The target is a GYD domain superfamily protein from the TACK group.

Target sequence: MIFIMLSKSKVKPAKESTSQVTKMFSELKKKGINIIGSYWTLGRYDGVLIFEAPSEKDAMKLAIDMREVMTSETLIAIPREEALKLL

Starting minibinder sequence: SVDELLAEAKAFIAKVDRMLKKLKRKGAKPDNEAVKILKSFRKRAKKLEKIFAEKDPSKIEDAADKLSTLIILLGALVAMGVPDDDDDDN

Modelled complex:
Amino acid sequence: MIFIMLSKSKVKPAKESTSQVTKMFSELKKKGINIIGSYWTLGRYDGVLIFEAPSEKDAMKLAIDMREVMTSETLIAIPREEALKLL
Amino acid sequence: SVDELLAEAKAFIAKVDRMLKKLKRKGAKPDNEAVKILKSFRKRAKKLEKIFAEKDPSKIEDAADKLSTLIILLGALVAMGVPDDDDDDN
């Protein structure tokens, strides 16, 4: 299942390092969470994480854990082609 | 293994300590939000280090999951722009 986490960081952005982010993705993969995309955004939110997870419980657990460093909203999503089959 | 988990906890604490020193050099004060979060992570990781060192089999799985969560949270903090020790700004 595809999920989209819209986030607002509790800290100000600065230059990031890729090594710790890679370690985070590896730990998430052990939990069955595969990162599809990660973006900094303008507007109401400052970050977007697109990921696959086995269930909505896994997505909720991630959002609960992440609340220490961000506030977030999580969307369930399906590809456009899959959604068209429902019409 | 427990020995790998103990080493991972020690490495996590060392990285957090380096990140805290870097923030302090850049003028971050104790009430800075990133400093407070990192100090919390360090305290929790030190408790996990102790559990791994004791090698109590009833506590290892839970402690390993908590360490995994801390690693994820630290990565999120870095991805959102808190400097880590990989940056050389000197």

All structures and outcomes here are computed, and none has been confirmed by experiment.

Introducing D86H into the starting binder is predicted to raise binding to the target. The aspartate, in the binder's C-terminal tail, hydrogen-bonds to target S17 and S19, whereas the histidine finds no lasting partner. The contacts do not explain the gain, though they suggest those hydrogen bonds are dispensable. This design becomes the incumbent, the best so far.

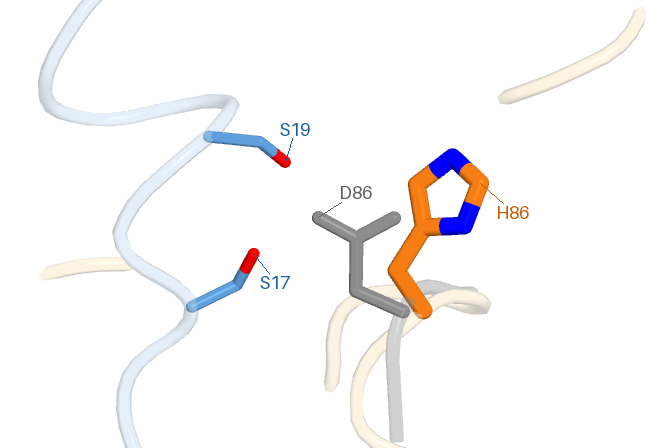
D86H beside target S17 and S19, with the old side chain gray, the new one orange and target residues blue. In every panel, a dashed line is a polar contact in that particular model; the text follows the consensus of the predictions, so the two can differ.

With S68E and A79Y in place on helix 3, the modelled binding is far weaker than the incumbent's. Binder S68 had hydrogen-bonded to target E27, and A79 had made a backbone hydrogen bond to target W40. Now the binder cannot be placed reliably. Glutamate may repel E27 and tyrosine may be too large, but the effects cannot be separated, and both mutations are dropped.

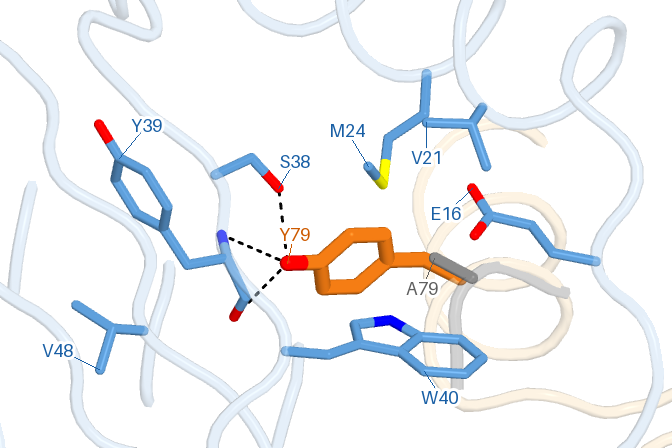
A79Y among target residues including V21, M24 and W40.

Within the binder, the F41Q and D65E changes decrease its predicted affinity. F41 on helix 2 had grazed target E68 and V69, while binder D65 on helix 3 had formed a salt bridge with target K31. The new complex is too uncertain to read. Glutamate keeps the charge, so I suspect its extra length or the loss of the aromatic ring at 41.

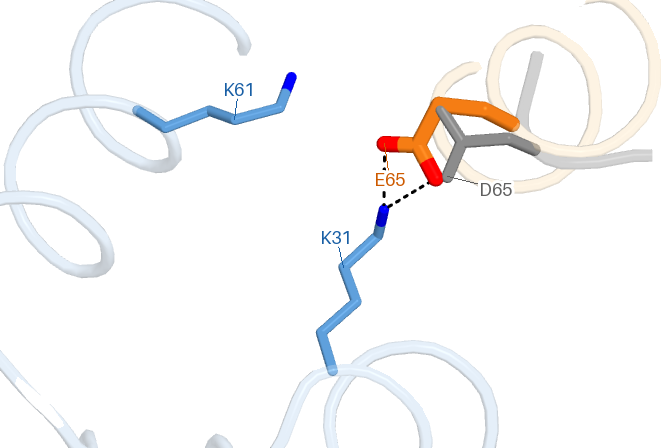
Binder mutation D65E near target K31 and K61.

Introducing S68K and T69K is expected to lower binding. In the incumbent, the serine bonds to target E27, and the threonine lightly touches target K31 and D65. Lysines might seem suited to those acidic residues, yet no dependable binding mode emerges. Repulsion from target K31, or crowding by the long side chains, could be responsible.

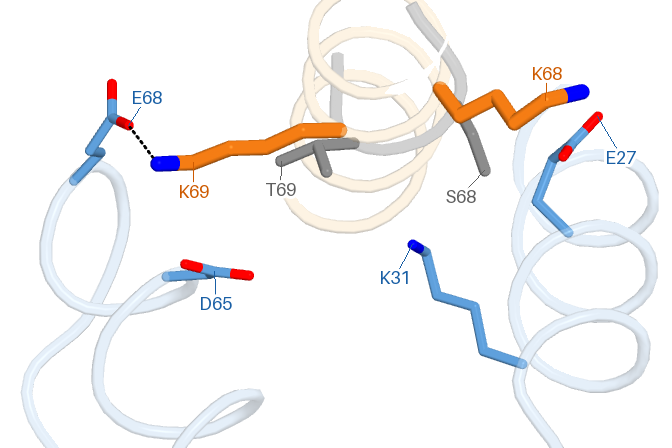
S68K and T69K with target E27, K31, D65 and E68.

With G75L and M80L in place, the target is predicted to be engaged about as well as by the incumbent. On helix 3, L75 rests against target K23 and M24, where glycine made only glancing contact. In the following loop, L80 keeps target S9, trades V69 and M70 for V11, and bonds backbone to backbone with A14. The binder shifts, gaining contacts such as a hydrogen bond from its D84 to target Q20 and losing others, including that from its S68 to target E27. These changes seem to cancel, and the incumbent stays.

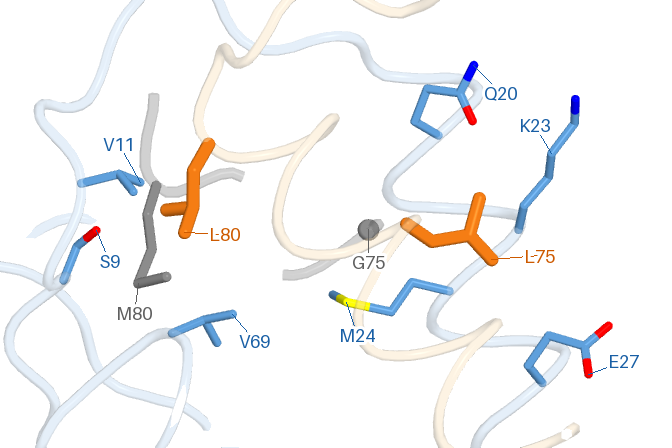
G75L and M80L with target residues including S9, V11, K23 and M24.

Within the binder, S68Y together with A79Y sharply decreases the computed affinity. The original residues hydrogen-bond to target E27 and W40, respectively, but the tyrosines leave no trustworthy arrangement to inspect. Both designs containing A79Y fare very badly, which hints that the ring does not fit, although each also alters S68.

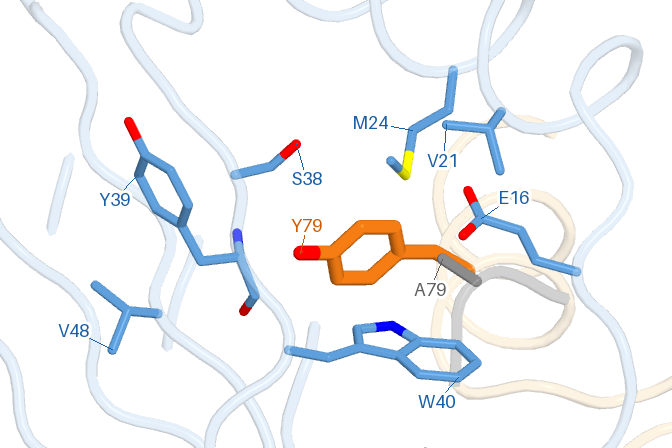
A79Y and the target surface around V21, M24, S38 and W40.

Introducing I71H is predicted to lower binding greatly. This helix 3 isoleucine lies against target K23 and E27, probably along the hydrocarbon stems of their side chains. With histidine, the binder's placement becomes uncertain. A flat, polar ring is apparently a poor substitute, even beside residues with charged tips.

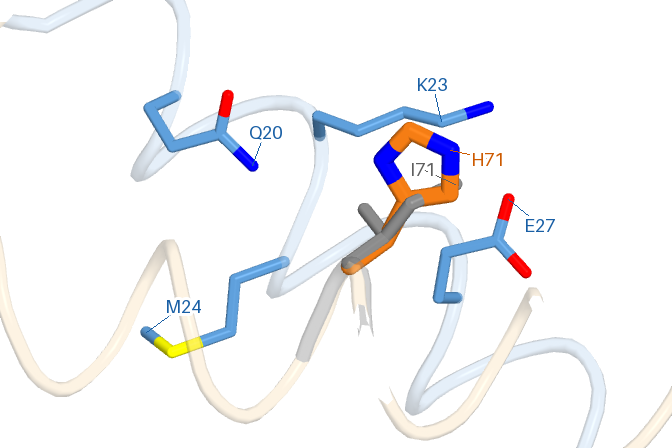
I71H with target Q20, K23, M24 and E27.

With A79I and D87Y in place, the modelled binding is better than the incumbent's. I79 keeps the backbone bond to target W40 and reaches a hydrophobic patch of target V21, M24 and F25. In the tail, D87 had brushed target K15, E16 and S17, while Y87 holds no stable contact. Binder M19 also picks up target E16, and binder I37 target V11. Either the added packing or a less acidic tail could help, and both mutations carry forward.

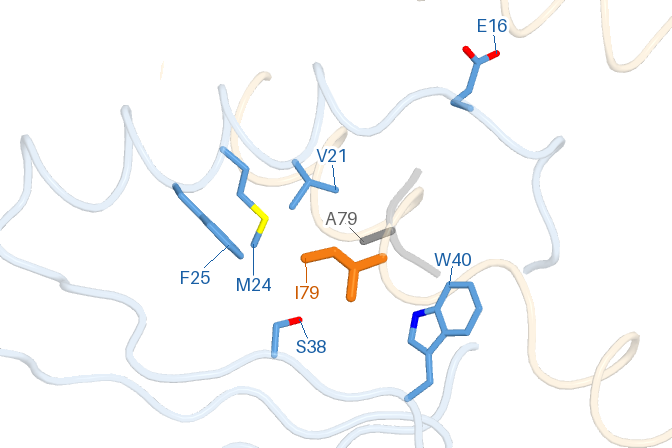
A79I with target residues including V21, M24, F25 and W40.

Within the binder, the S68Y and I72V changes decrease predicted affinity relative to this new incumbent. Y68 leans on target E27 and K31 in place of the serine's hydrogen bond to E27. On the next helical turn, I72 had spanned target M24, E27, L28 and K31, but the shorter valine reaches only L28. Either loss could account for the decline.

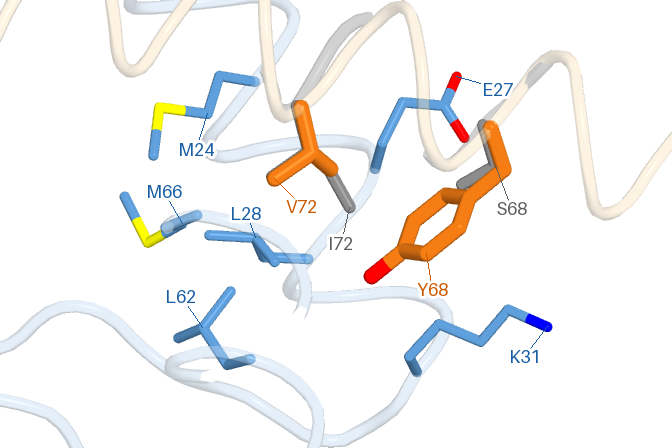
S68Y and I72V with target residues including M24, E27, L28 and K31.

Introducing I37R and A76E is expected to lower binding severely. On helix 2, position 37 exchanges packing against target V11 for a salt bridge to target E68. On helix 3, the small A76 had sat against target M66, and glutamate now presses into target M24, M66, V69 and M70. Burying a charge among these hydrophobic residues is the likelier cause, though it is not tested alone.

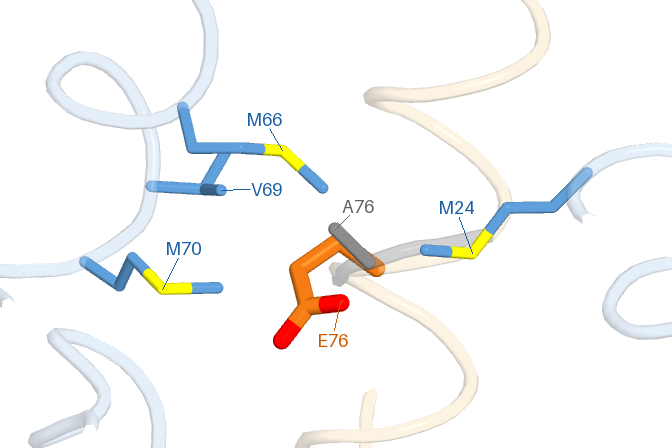
A76E with target M24, M66, V69 and M70.

With L73S in place, the target is predicted to be engaged less well than by the incumbent. The leucine on helix 3 covers target M66 and E68, whereas serine hydrogen-bonds to the backbone of target D65. The new polar contact seems not to repay the lost nonpolar packing.

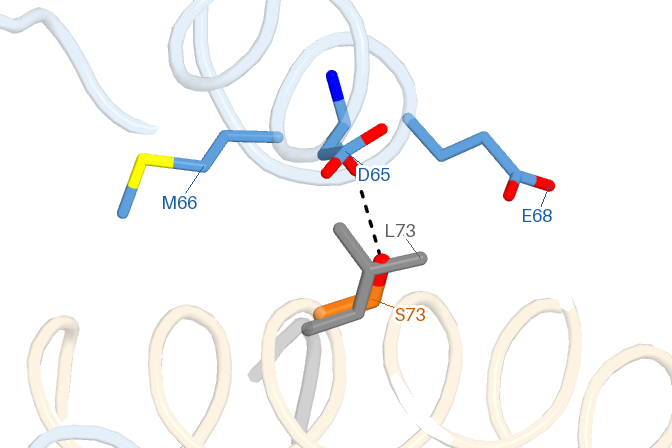
L73S beside target D65, M66 and E68.

Within the binder, I79G and H86E leave the computed affinity about the same. Glycine gives up the packing against target V21, M24 and F25 but retains the backbone bond to target W40. Neither residue at 86 settles on the target. Unless the mutations offset each other, the isoleucine side chain matters less than its contacts suggest. The incumbent is retained.

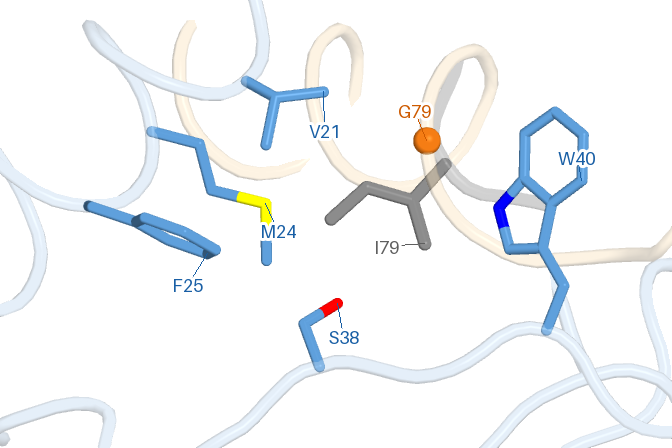
I79G with target V21, M24, F25, S38 and W40.

Introducing L74Y and I79A is predicted to raise binding. Y74 on helix 3 lies against target Q20, as the leucine did, and the restored A79 only skims target V21 and W40. Binder K15 gains a hydrogen bond to target Q20 and binder P83 meets target K15, while binder I37 and L77 lose target V11. Since shrinking residue 79 looked neutral before, a better fit around Q20 is plausible, but neither mutation is isolated. This design becomes the incumbent.

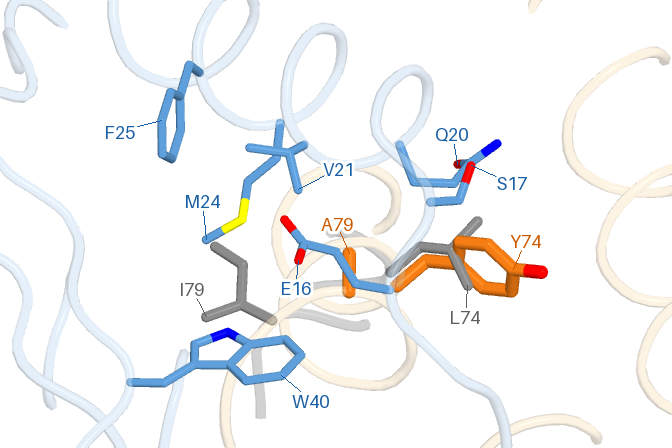
L74Y and I79A with target residues including Q20, V21 and W40.

With F41T in place, the modelled binding is much weaker than the incumbent's. The phenylalanine only just reaches target E68 and V69, and threonine makes no persistent contact. Binder I37 and L73 gain target V69, and binder A34 loses target V11. These small changes hardly explain so large a drop. Perhaps F41 braces helix 2 within the binder, which would also fit the decline in the design containing F41Q.

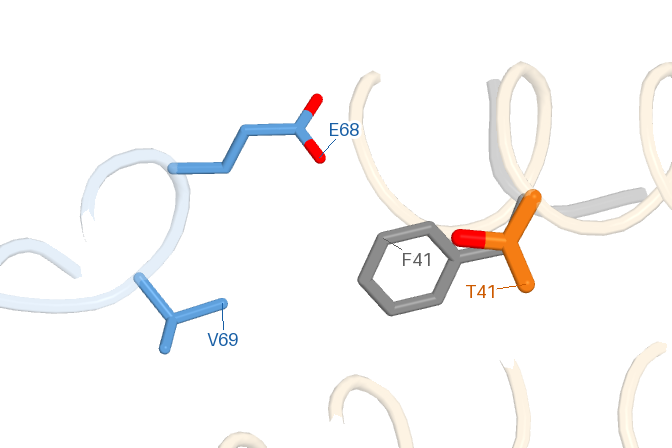
F41T near target E68 and V69.

Within the binder, the M80F change does not appreciably alter predicted affinity. The loop methionine sits loosely by target S9, M24, W40 and L49, and phenylalanine settles against target M24, L49 and M70. Binder P83, however, loses target K15, possibly offsetting the closer hydrophobic fit. The mutation is not kept.

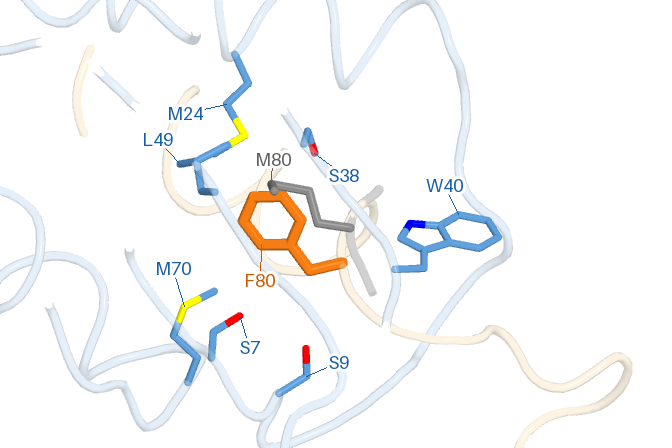
M80F with target residues including M24, W40, L49 and M70.

Introducing K26R is expected to leave binding essentially intact. Neither side chain at this helix 1 position makes a sustained contact with the target, and the positive charge is conserved, so there is little reason for a difference. The incumbent stands.

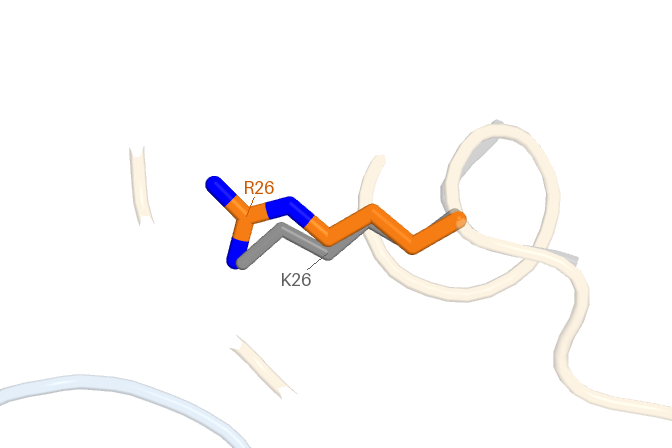
K26R, with no target residue near enough to be drawn.

The best design overall is therefore the one produced by L74Y and I79A, and its predicted binding is far better than the starting binder's. With position 79 back to alanine, its net mutations are L74Y, D86H and D87Y.

Final sequence: SVDELLAEAKAFIAKVDRMLKKLKRKGAKPDNEAVKILKSFRKRAKKLEKIFAEKDPSKIEDAADKLSTLIILYGALVAMGVPDDHYDDN

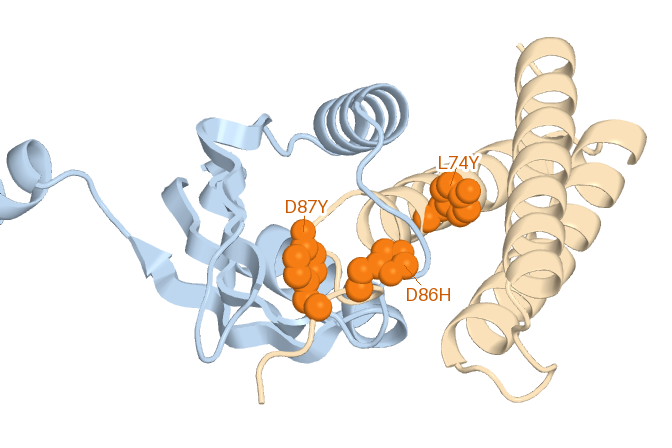
The final complex, with the target pale blue, the binder pale orange and side chains that differ from the start as orange spheres.

Against this target, the predictions favor a hydrophobic face on binder helix 3. That means aliphatic I71 against target K23 and E27, full-sized I72 across target M24 and L28, and L73 and a small, uncharged A76 on target M66. Around this face, the best design keeps a hydrogen bond from binder S68 to target E27, and salt bridges from binder E8, R44 and D65 to target K23, E68 and K31, respectively. Binder Y74 and K15 meet target Q20.

The predictions also favor keeping binder F41, despite its slight contact, and histidine over aspartate at 86. They tolerate glycine, alanine or isoleucine at 79 and other hydrophobic residues at 80. They disfavor polar replacements at 41, 71 and 73 and, on the evidence of paired mutations only, a charge at 76, tyrosine at 79, a shorter side chain at 72 and larger ones at 68.